# Refining a nanobody against a clostridial single-stranded DNA-binding protein

The target was a single-stranded DNA-binding protein from Clostridia, one of a family that protects exposed DNA during replication and repair. The site lay mostly on β-strands and their adjoining loops, a surface of aromatic, polar and charged side chains.

Target sequence: MNKVNIIGNVTKDLELKTSESGGTPYVQFIVALNEYIYGTKEKKAIFLETVAFGRQAEVLAAHLVKGSKIAIEGKLSTGSYINKNGVKSYSTKIIVEDFTFVDSKRAIS

Starting nanobody: DVQLVESGGGLVQPGGSLRLSCAASGRTISDYAMGWFRQAPGKEREFVVAITSDGSTVDAVSLEGRFTISRDNAKNTVYLQINSLRPEDTAVYYCASSSDDDPWLLLFPEFYDYWGQGTLVTVSS

The two are predicted to dock like this:
Amino acid sequence: MNKVNIIGNVTKDLELKTSESGGTPYVQFIVALNEYIYGTKEKKAIFLETVAFGRQAEVLAAHLVKGSKIAIEGKLSTGSYINKNGVKSYSTKIIVEDFTFVDSKRAIS
Amino acid sequence: DVQLVESGGGLVQPGGSLRLSCAASGRTISDYAMGWFRQAPGKEREFVVAITSDGSTVDAVSLEGRFTISRDNAKNTVYLQINSLRPEDTAVYYCASSSDDDPWLLLFPEFYDYWGQGTLVTVSS
């Protein structure tokens, strides 16, 4: 089972993009959420990279602005990348499967 | 028109190695991203590895580095080297080509515009 459920705030306005290969619309964005540090009253910010494709991407880009609150159901996708200089990096993103707008209005900026 | 033709599939024993080939025509592979995917029976198509136009590689972390992509630009051919074969690697393996060159987007089949017919790899149990 690979399932993720998050609620948080979008950190920037979304830019709807289209793949060069076949015109698939997609949007990449970061969801910020705060979690309490275990055993304290302090919180830390967690930033989760999120991707949506197709019609979901179009709907999200049309409704979300910086600061919008959203609930996302999705799955994790992880890859590694080795550039031509041999430097390895890892990327983990949430792939949107379903979502709910938490605010009834666009725009808390 | 772009054609991708995979070859080299077959029956292998666990622990063995296999090299798959993907001969491309209609597209110069050094100018595009190239990737390998696989599909086991009853499962969704799964990303294996990719190579960007500049030679950078992307791999699936879950596959523990057993899969290596390479290319021969003179032959316009991409290779998939599969080592330490396991029964779980039994699948149809597909070669694909993409105009997108973003390594992270290459994880997703939606970002590939041409696909081969596939070659079957069977690992005996």

Every structure, and every judgment that a replacement strengthened, weakened or preserved binding, came from computation rather than measurement. Residues are numbered sequentially along each chain, not by an antibody scheme.

Two of the nanobody's binding loops made most of the starting contacts. CDR2 lay along the target stretch from Ser80 to Lys84, while CDR3 spread over a face bearing target Tyr26, Phe53 and Ile95. In each round, a script made replacements in the incumbent, the best design so far.

## Round 1: p.Asp54Gly and p.Thr57Gly

In CDR2, Asp54 grazed target Lys84, and Thr57 shared a backbone hydrogen bond with target Ile82. Applied to this binder, the two glycines were predicted to be detrimental to binding.

The variant could not be placed reliably on the target and was dropped. Glycine can still make backbone hydrogen bonds, but two so close together may have left the loop too flexible.

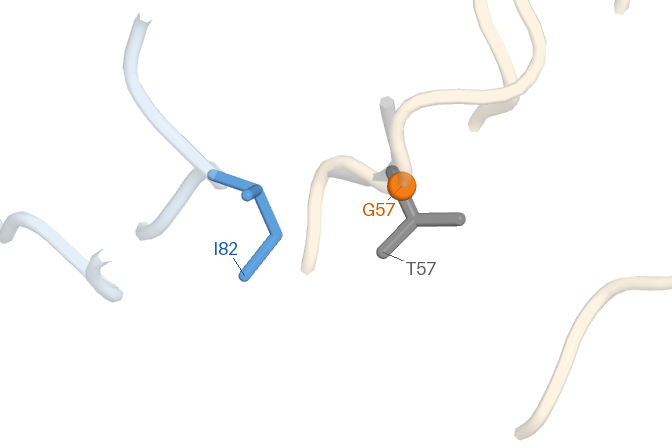
The p.Thr57Gly replacement beside target Ile82, with the old side chain in gray, the new residue in orange and the target in blue. These views use one predicted model apiece and draw its polar contacts as dashes; the text follows the consensus of the predictions, so the two can differ.

## Round 2: p.Ser99Arg and p.Phe111His

In CDR3, Ser99 rested against target Glu20, and Phe111 against target Ser19, Tyr26 and Phe53. With arginine and histidine engineered in, the target was expected to find the nanobody a looser partner.

No trustworthy complex emerged, and the incumbent stayed. Arginine near a glutamate looks attractive, but any benefit may have been outweighed by putting polar histidine against two aromatic rings.

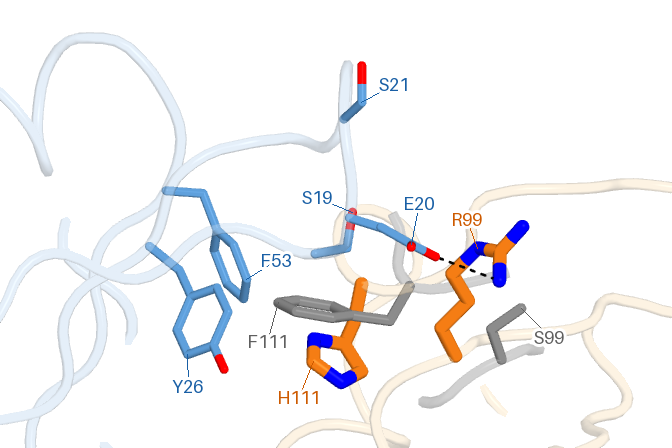
The p.Phe111His and p.Ser99Arg replacements with target Ser19, Glu20, Ser21, Tyr26 and Phe53.

## Round 3: p.Asp54Gly and p.Ser99Thr

Binder Asp54, near target Lys84, lost its side chain, while binder Ser99, against target Glu20, gained a methyl group. The variant was predicted to perform worse than the incumbent.

Its placement was too uncertain for contacts to explain why. Sharing p.Asp54Gly with round 1 cast suspicion on that replacement, although it was never tested alone.

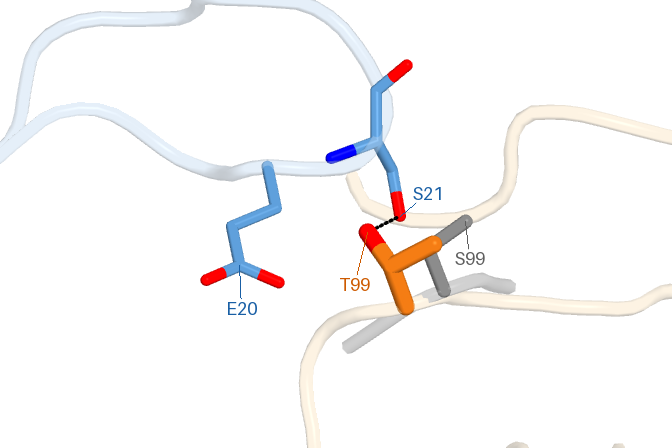
The p.Ser99Thr replacement beside target Glu20 and Ser21.

## Round 4: p.Asp54Gln and p.Phe111Tyr

This pair removed the binder's negative charge near target Lys84 and added a hydroxyl to the ring touching target Ser19, Tyr26 and Phe53. The computed effect on binding was unfavorable.

There was no dependable geometry to inspect. Lost charge attraction or the cost of burying a hydroxyl could each have contributed.

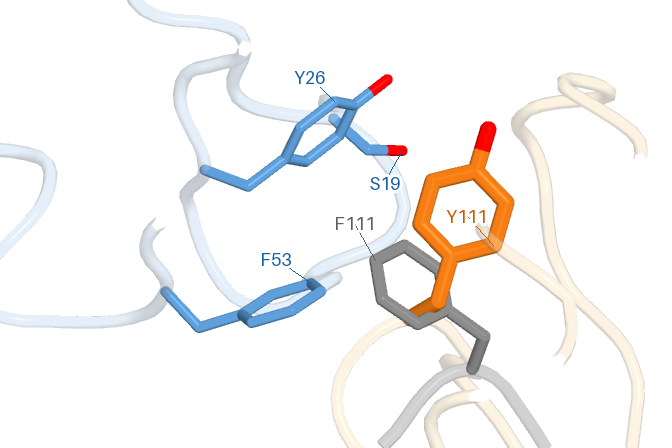
The p.Phe111Tyr replacement with target Ser19, Tyr26 and Phe53.

## Round 5: p.Asp54Trp and p.Phe111Trp

The same binder positions, one near target Lys84 and the other on the aromatic patch, both received tryptophan. The modelled result was a looser partner, so the starting design remained the incumbent.

No clear binding arrangement was found. Histidine, tyrosine and tryptophan had now all fared poorly at binder position 111, suggesting a preference for phenylalanine's size and nonpolar ring, though each had come with a second replacement.

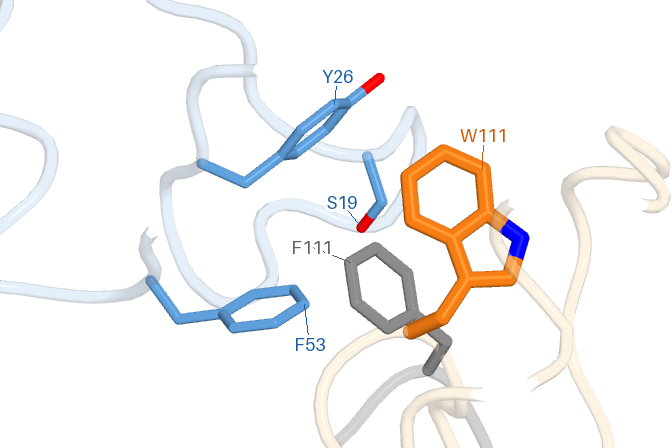
The p.Phe111Trp replacement with target Ser19, Tyr26 and Phe53.

## Round 6: p.Ser56Gly and p.Val58Ala

In CDR2, Ser56 lay against target Tyr81 and Asn83, and hydrogen-bonded to that tyrosine and the backbone of target Lys84. Binder Val58 only brushed target Ser80 and Tyr81. The variant was predicted to outperform the incumbent and took its place.

Both new residues touched the target only lightly. However, binder Thr52 gained packing and a hydrogen bond with target Tyr81, and binder Asp100 bonded to target Tyr26. Losses included the backbone pairing of binder Asp59 with target Ser80. Smaller side chains may have let the loop settle differently, a reminder that an existing hydrogen bond is not always worth keeping.

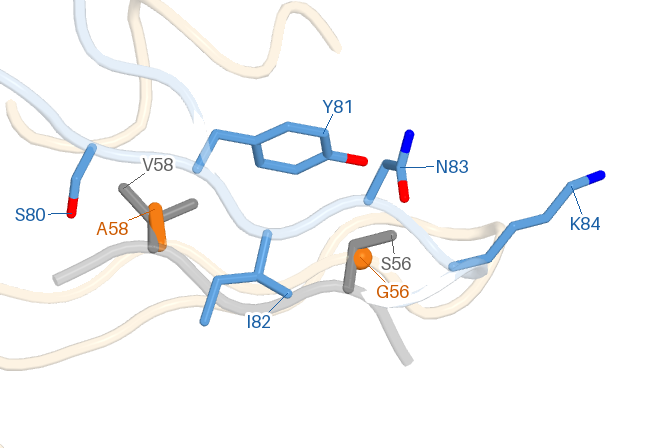
The p.Ser56Gly and p.Val58Ala replacements along target Ser80 to Lys84.

## Round 7: p.Asp101Leu, p.Asp102Glu and p.Leu107Phe

In CDR3, Asp101 had no persistent target contact, Asp102 hydrogen-bonded to target Gln28, and Leu107 skimmed target Ser77 to Gly79. Together, the replacements were predicted to be neutral for binding and were not kept.

Binder Phe107 settled on target Gly79, where the absence of a side chain leaves room for a ring. Binder Leu101 found no partner, and Glu102 gave up the target Gln28 bond for a faint contact with target Lys17. Gains and losses may have cancelled.

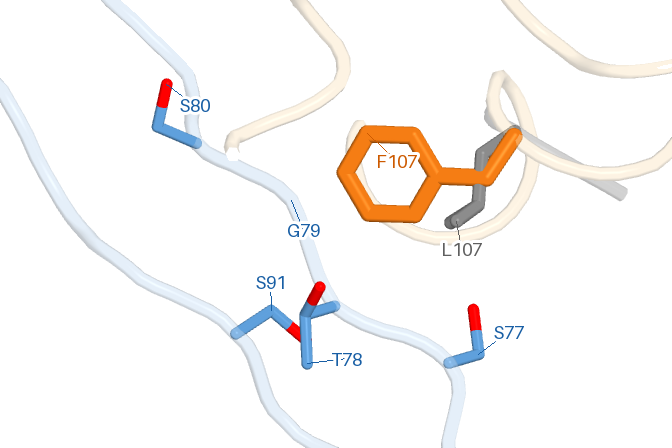
The p.Leu107Phe replacement with target Ser77 to Ser80 and Ser91.

## Round 8: p.Asp100Tyr, p.Asp101Leu and p.Leu107Phe

Binder Asp100 hydrogen-bonded to target Tyr26, while binder Asp101 was unengaged and Leu107 lay loosely near target Gly79. With these replacements, the target was expected to find the nanobody a tighter partner, and all three were carried forward.

Binder Tyr100 lay against target Thr18, Ser19, Gly23 and Tyr26 and bonded to the backbone of target Thr24. Binder Phe107 again covered target Gly79, Leu101 remained free, and Asp59 regained its backbone pairing. The tyrosine's broad contact plausibly helped, but this variant also differed from round 7 in retaining Asp102.

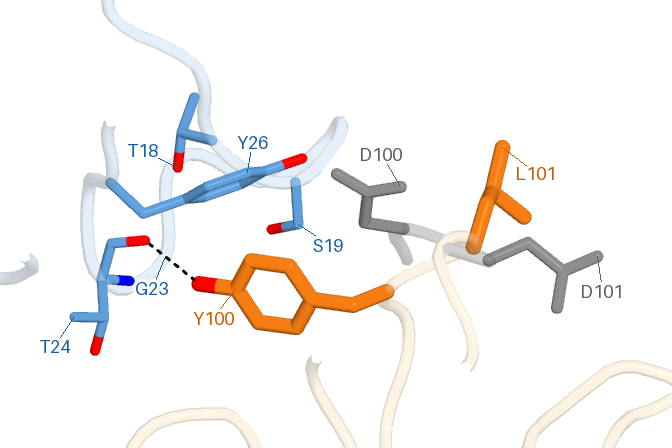
The p.Asp100Tyr and p.Asp101Leu replacements with target Thr18, Ser19, Gly23, Thr24 and Tyr26.

## Round 9: p.Asp102Glu and p.Leu105Lys

In CDR3, Asp102 bonded to target Gln28, and Leu105 leaned on target Tyr26. The variant performed better in the predictions and became the incumbent.

Binder Lys105 hydrogen-bonded to target Tyr26, while binder Glu102 made no lasting contact. Elsewhere, framework Glu44 formed a salt bridge with target Lys75, binder Trp104 reached target Gln28, and binder Tyr100 traded several contacts for packing on target Glu20. Lysine's long chain and polar tip may suit a tyrosine neighbor, though the gain could equally reflect the wider rearrangement.

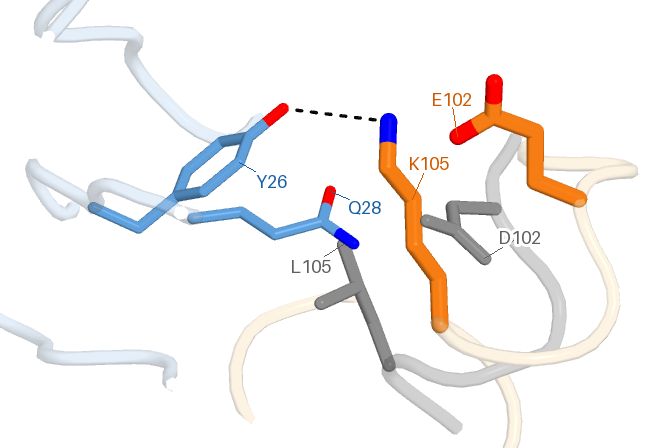
The p.Leu105Lys and p.Asp102Glu replacements with target Tyr26 and Gln28.

## Round 10: p.Thr57Asn and p.Phe108Ala

Binder Thr57 paired with the backbone of target Ile82, and CDR3's Phe108 nestled among target Val51, Phe53, Ser77, Lys93 and Ile95. The replacements were predicted to harm binding and were discarded.

Binder Asn57 kept the backbone bond, but Ala108 scarcely reached target Phe53. Removing a ring from this largely hydrophobic patch was the likelier cause.

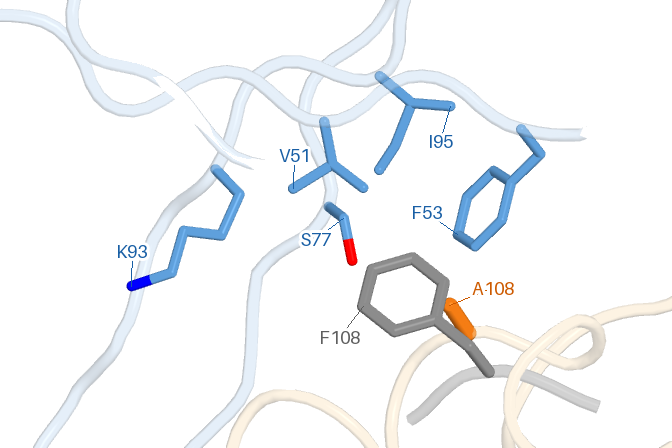
The p.Phe108Ala replacement among target Val51, Phe53, Ser77, Lys93 and Ile95.

## Round 11: p.Thr52Trp and p.Asp54Glu

In the incumbent's CDR2, Thr52 rested on target Tyr81 and Asp54 on target Lys84. Enlarging both was predicted to give a far looser partner.

The nanobody could not be positioned with confidence. Since glutamate preserved the charge, crowding, particularly by tryptophan, was a reasonable guess.

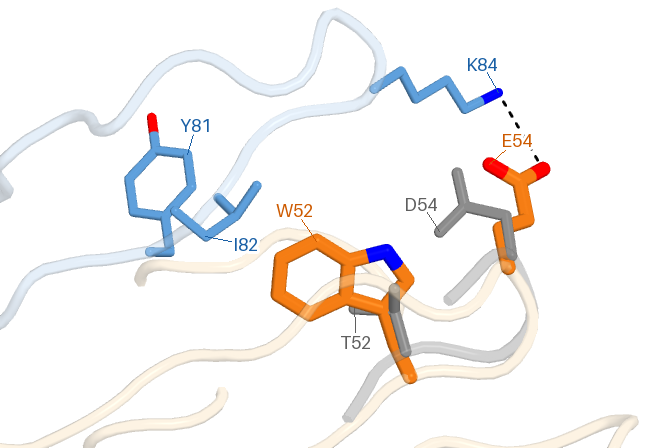
The p.Thr52Trp and p.Asp54Glu replacements with target Tyr81, Ile82 and Lys84.

## Round 12: p.Gly56Asp, p.Thr57Asn and p.Pro103Leu

Binder Gly56 skirted target Tyr81 to Lys84, Thr57 paired with target Ile82, and CDR3's Pro103 sat against target Tyr81. In the modelling, this variant performed far worse than the incumbent.

It yielded no reliable complex. Asn57 had preserved the backbone bond in round 10, so suspicion fell more on losing glycine and proline, both of which strongly influence loop shape.

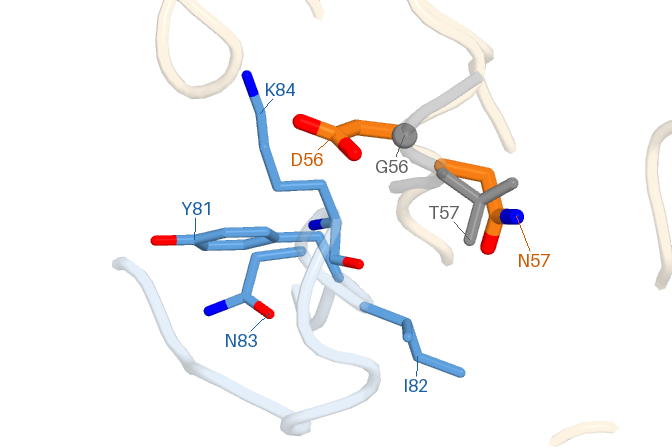
The p.Thr57Asn and p.Gly56Asp replacements along target Tyr81 to Lys84.

## Round 13: p.Thr57Ala and p.Tyr100Lys

Binder Thr57 held its backbone bond to target Ile82, while binder Tyr100 touched target Ser19 and Glu20 and bonded to the latter's backbone. The pair was computed to be roughly neutral for binding, and the incumbent stayed.

Binder Ala57 kept the bond, which needs no particular side chain. Lys100 only grazed target Glu20, and binder Thr52 and Asp54 lost their packing. Charge attraction may have compensated, or the tyrosine may have mattered less than its contacts implied.

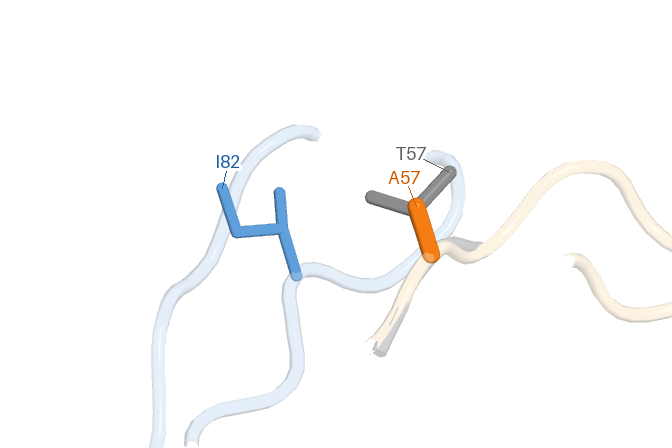
The p.Thr57Ala replacement beside target Ile82.

## Round 14: p.Asp54Glu, p.Phe107Ile and p.Tyr112Ser

Binder Asp54 met target Lys84, Phe107 covered target Gly79, and CDR3's Tyr112 brushed target Ser21. The target was expected to find this variant a much looser partner.

No credible placement resulted. Branched isoleucine may fit over glycine less well than a flat ring, and Tyr112 may have supported its own loop, but the effects could not be separated.

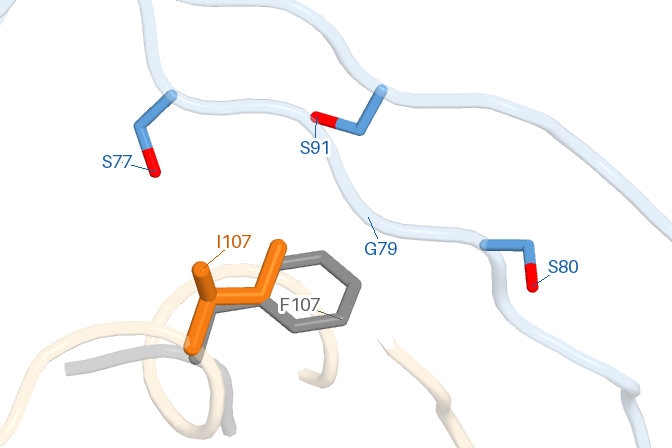
The p.Phe107Ile replacement with target Ser77, Gly79, Ser80 and Ser91.

## Round 15: p.Gly56Asn, p.Pro103Ile and p.Phe107Val

All three binder residues bordered one target stretch, with Gly56 near its Asn83, Pro103 on its Tyr81 and Phe107 on its Gly79. The variant's predicted performance fell far below the incumbent's.

Its contacts could not be established. As in round 12, glycine and proline were lost together, possibly distorting both loops.

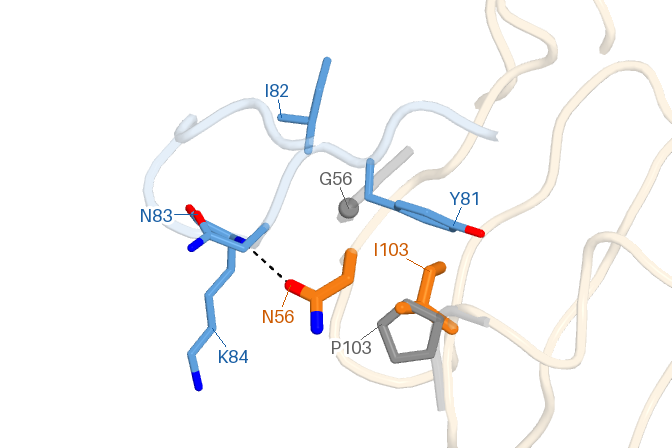
The p.Gly56Asn and p.Pro103Ile replacements with target Tyr81 to Lys84.

## Round 16: p.Gly56Ile and p.Tyr112Val

Binder Gly56 made only glancing contact with target Tyr81 to Lys84, as did binder Tyr112 with target Ser21. Replacing them was predicted to be highly detrimental to binding.

The binding geometry was unresolved. Isoleucine and valine branch close to the backbone and restrict its shape, which can matter even where target contact is slight.

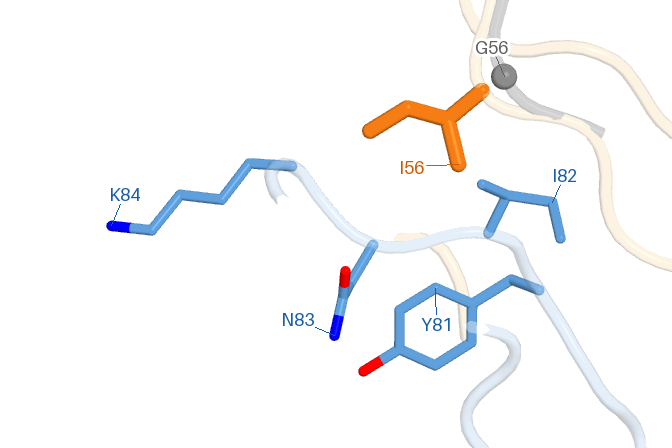
The p.Gly56Ile replacement along target Tyr81 to Lys84.

## Round 17: p.Ala58Asp and p.Phe107Gly

Binder Ala58 lightly touched target Ser80 and Tyr81, and binder Phe107 lay over target Gly79. With aspartate and glycine built in, the nanobody was modelled as a far looser partner.

No convincing complex was obtained. Removing the ring while placing a charge beside the same target strand may have undermined the fit along it.

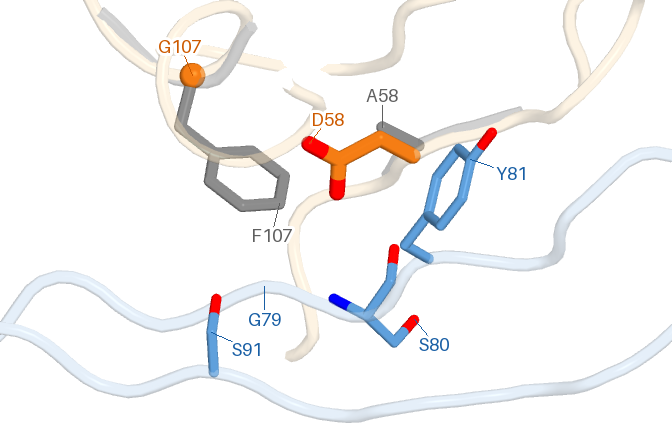
The p.Ala58Asp and p.Phe107Gly replacements with target Gly79, Ser80, Tyr81 and Ser91.

## Round 18: p.Gly56Asp, p.Tyr100Asp and p.Phe107Leu

Binder Gly56 bordered target Tyr81 to Lys84, Tyr100 engaged target Ser19 and Glu20, and Phe107 covered target Gly79. The variant, which restored two starting residues, was predicted to perform worse than the incumbent.

Binder Asp56 touched target Asn83 and bonded to the backbone of target Lys84. Binder Asp100 hydrogen-bonded with target Glu20 and Ser21, and Leu107 met target Tyr81. Meanwhile, binder Thr52, Asp54 and Phe108 each lost a packing contact. The new bonds perhaps failed to repay those losses and the cost of stripping water from charged groups.

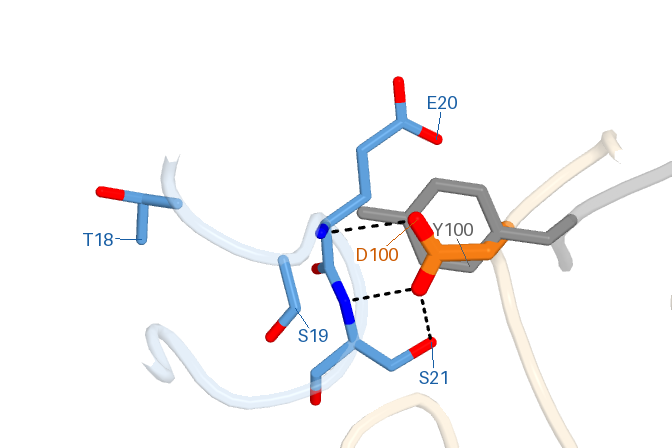
The p.Tyr100Asp replacement with target Thr18 to Ser21.

## The resulting design

The round 9 variant was the best overall, carrying p.Ser56Gly, p.Val58Ala, p.Asp100Tyr, p.Asp101Leu, p.Asp102Glu, p.Leu105Lys and p.Leu107Phe. It was predicted to be far better than the start, with moderate confidence in its modelled interface.

Final sequence: DVQLVESGGGLVQPGGSLRLSCAASGRTISDYAMGWFRQAPGKEREFVVAITSDGGTADAVSLEGRFTISRDNAKNTVYLQINSLRPEDTAVYYCASSSYLEPWKLFFPEFYDYWGQGTLVTVSS

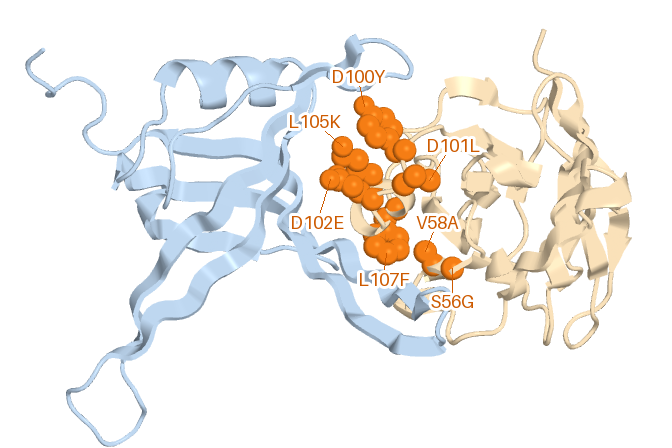
The whole final complex, with the target in pale blue, the binder in pale orange and side chains that differ from the start as orange spheres.

## What this target wants from a binder

The predictions favored a compact CDR2, with Thr57 and Asp59 pairing backbone to backbone with target Ile82 and Ser80. The bond at binder position 57 survived different side chains. Nearby, the preferred binder combination was small Gly56 and Ala58, with Thr52 and Pro103 against target Tyr81 and Asp54 against target Lys84.

In CDR3, they favored aromatic packing: Phe108 on target Val51, Phe53 and Ile95, Phe111 on target Tyr26 and Phe53, and Phe107 over target Gly79. Binder Lys105 supplied a hydrogen bond to target Tyr26, while position 100 appeared to accept tyrosine or lysine. Binder Trp104 and the salt-bridging Glu44 also took part but were never varied.

The predictions disfavored variants that enlarged binder positions 52 or 56, put a charge at 58, or replaced Asp54, Ser99, Pro103, Tyr112 or those three phenylalanines. Because replacements always came in groups, these preferences are firmer for the combinations than for any single residue.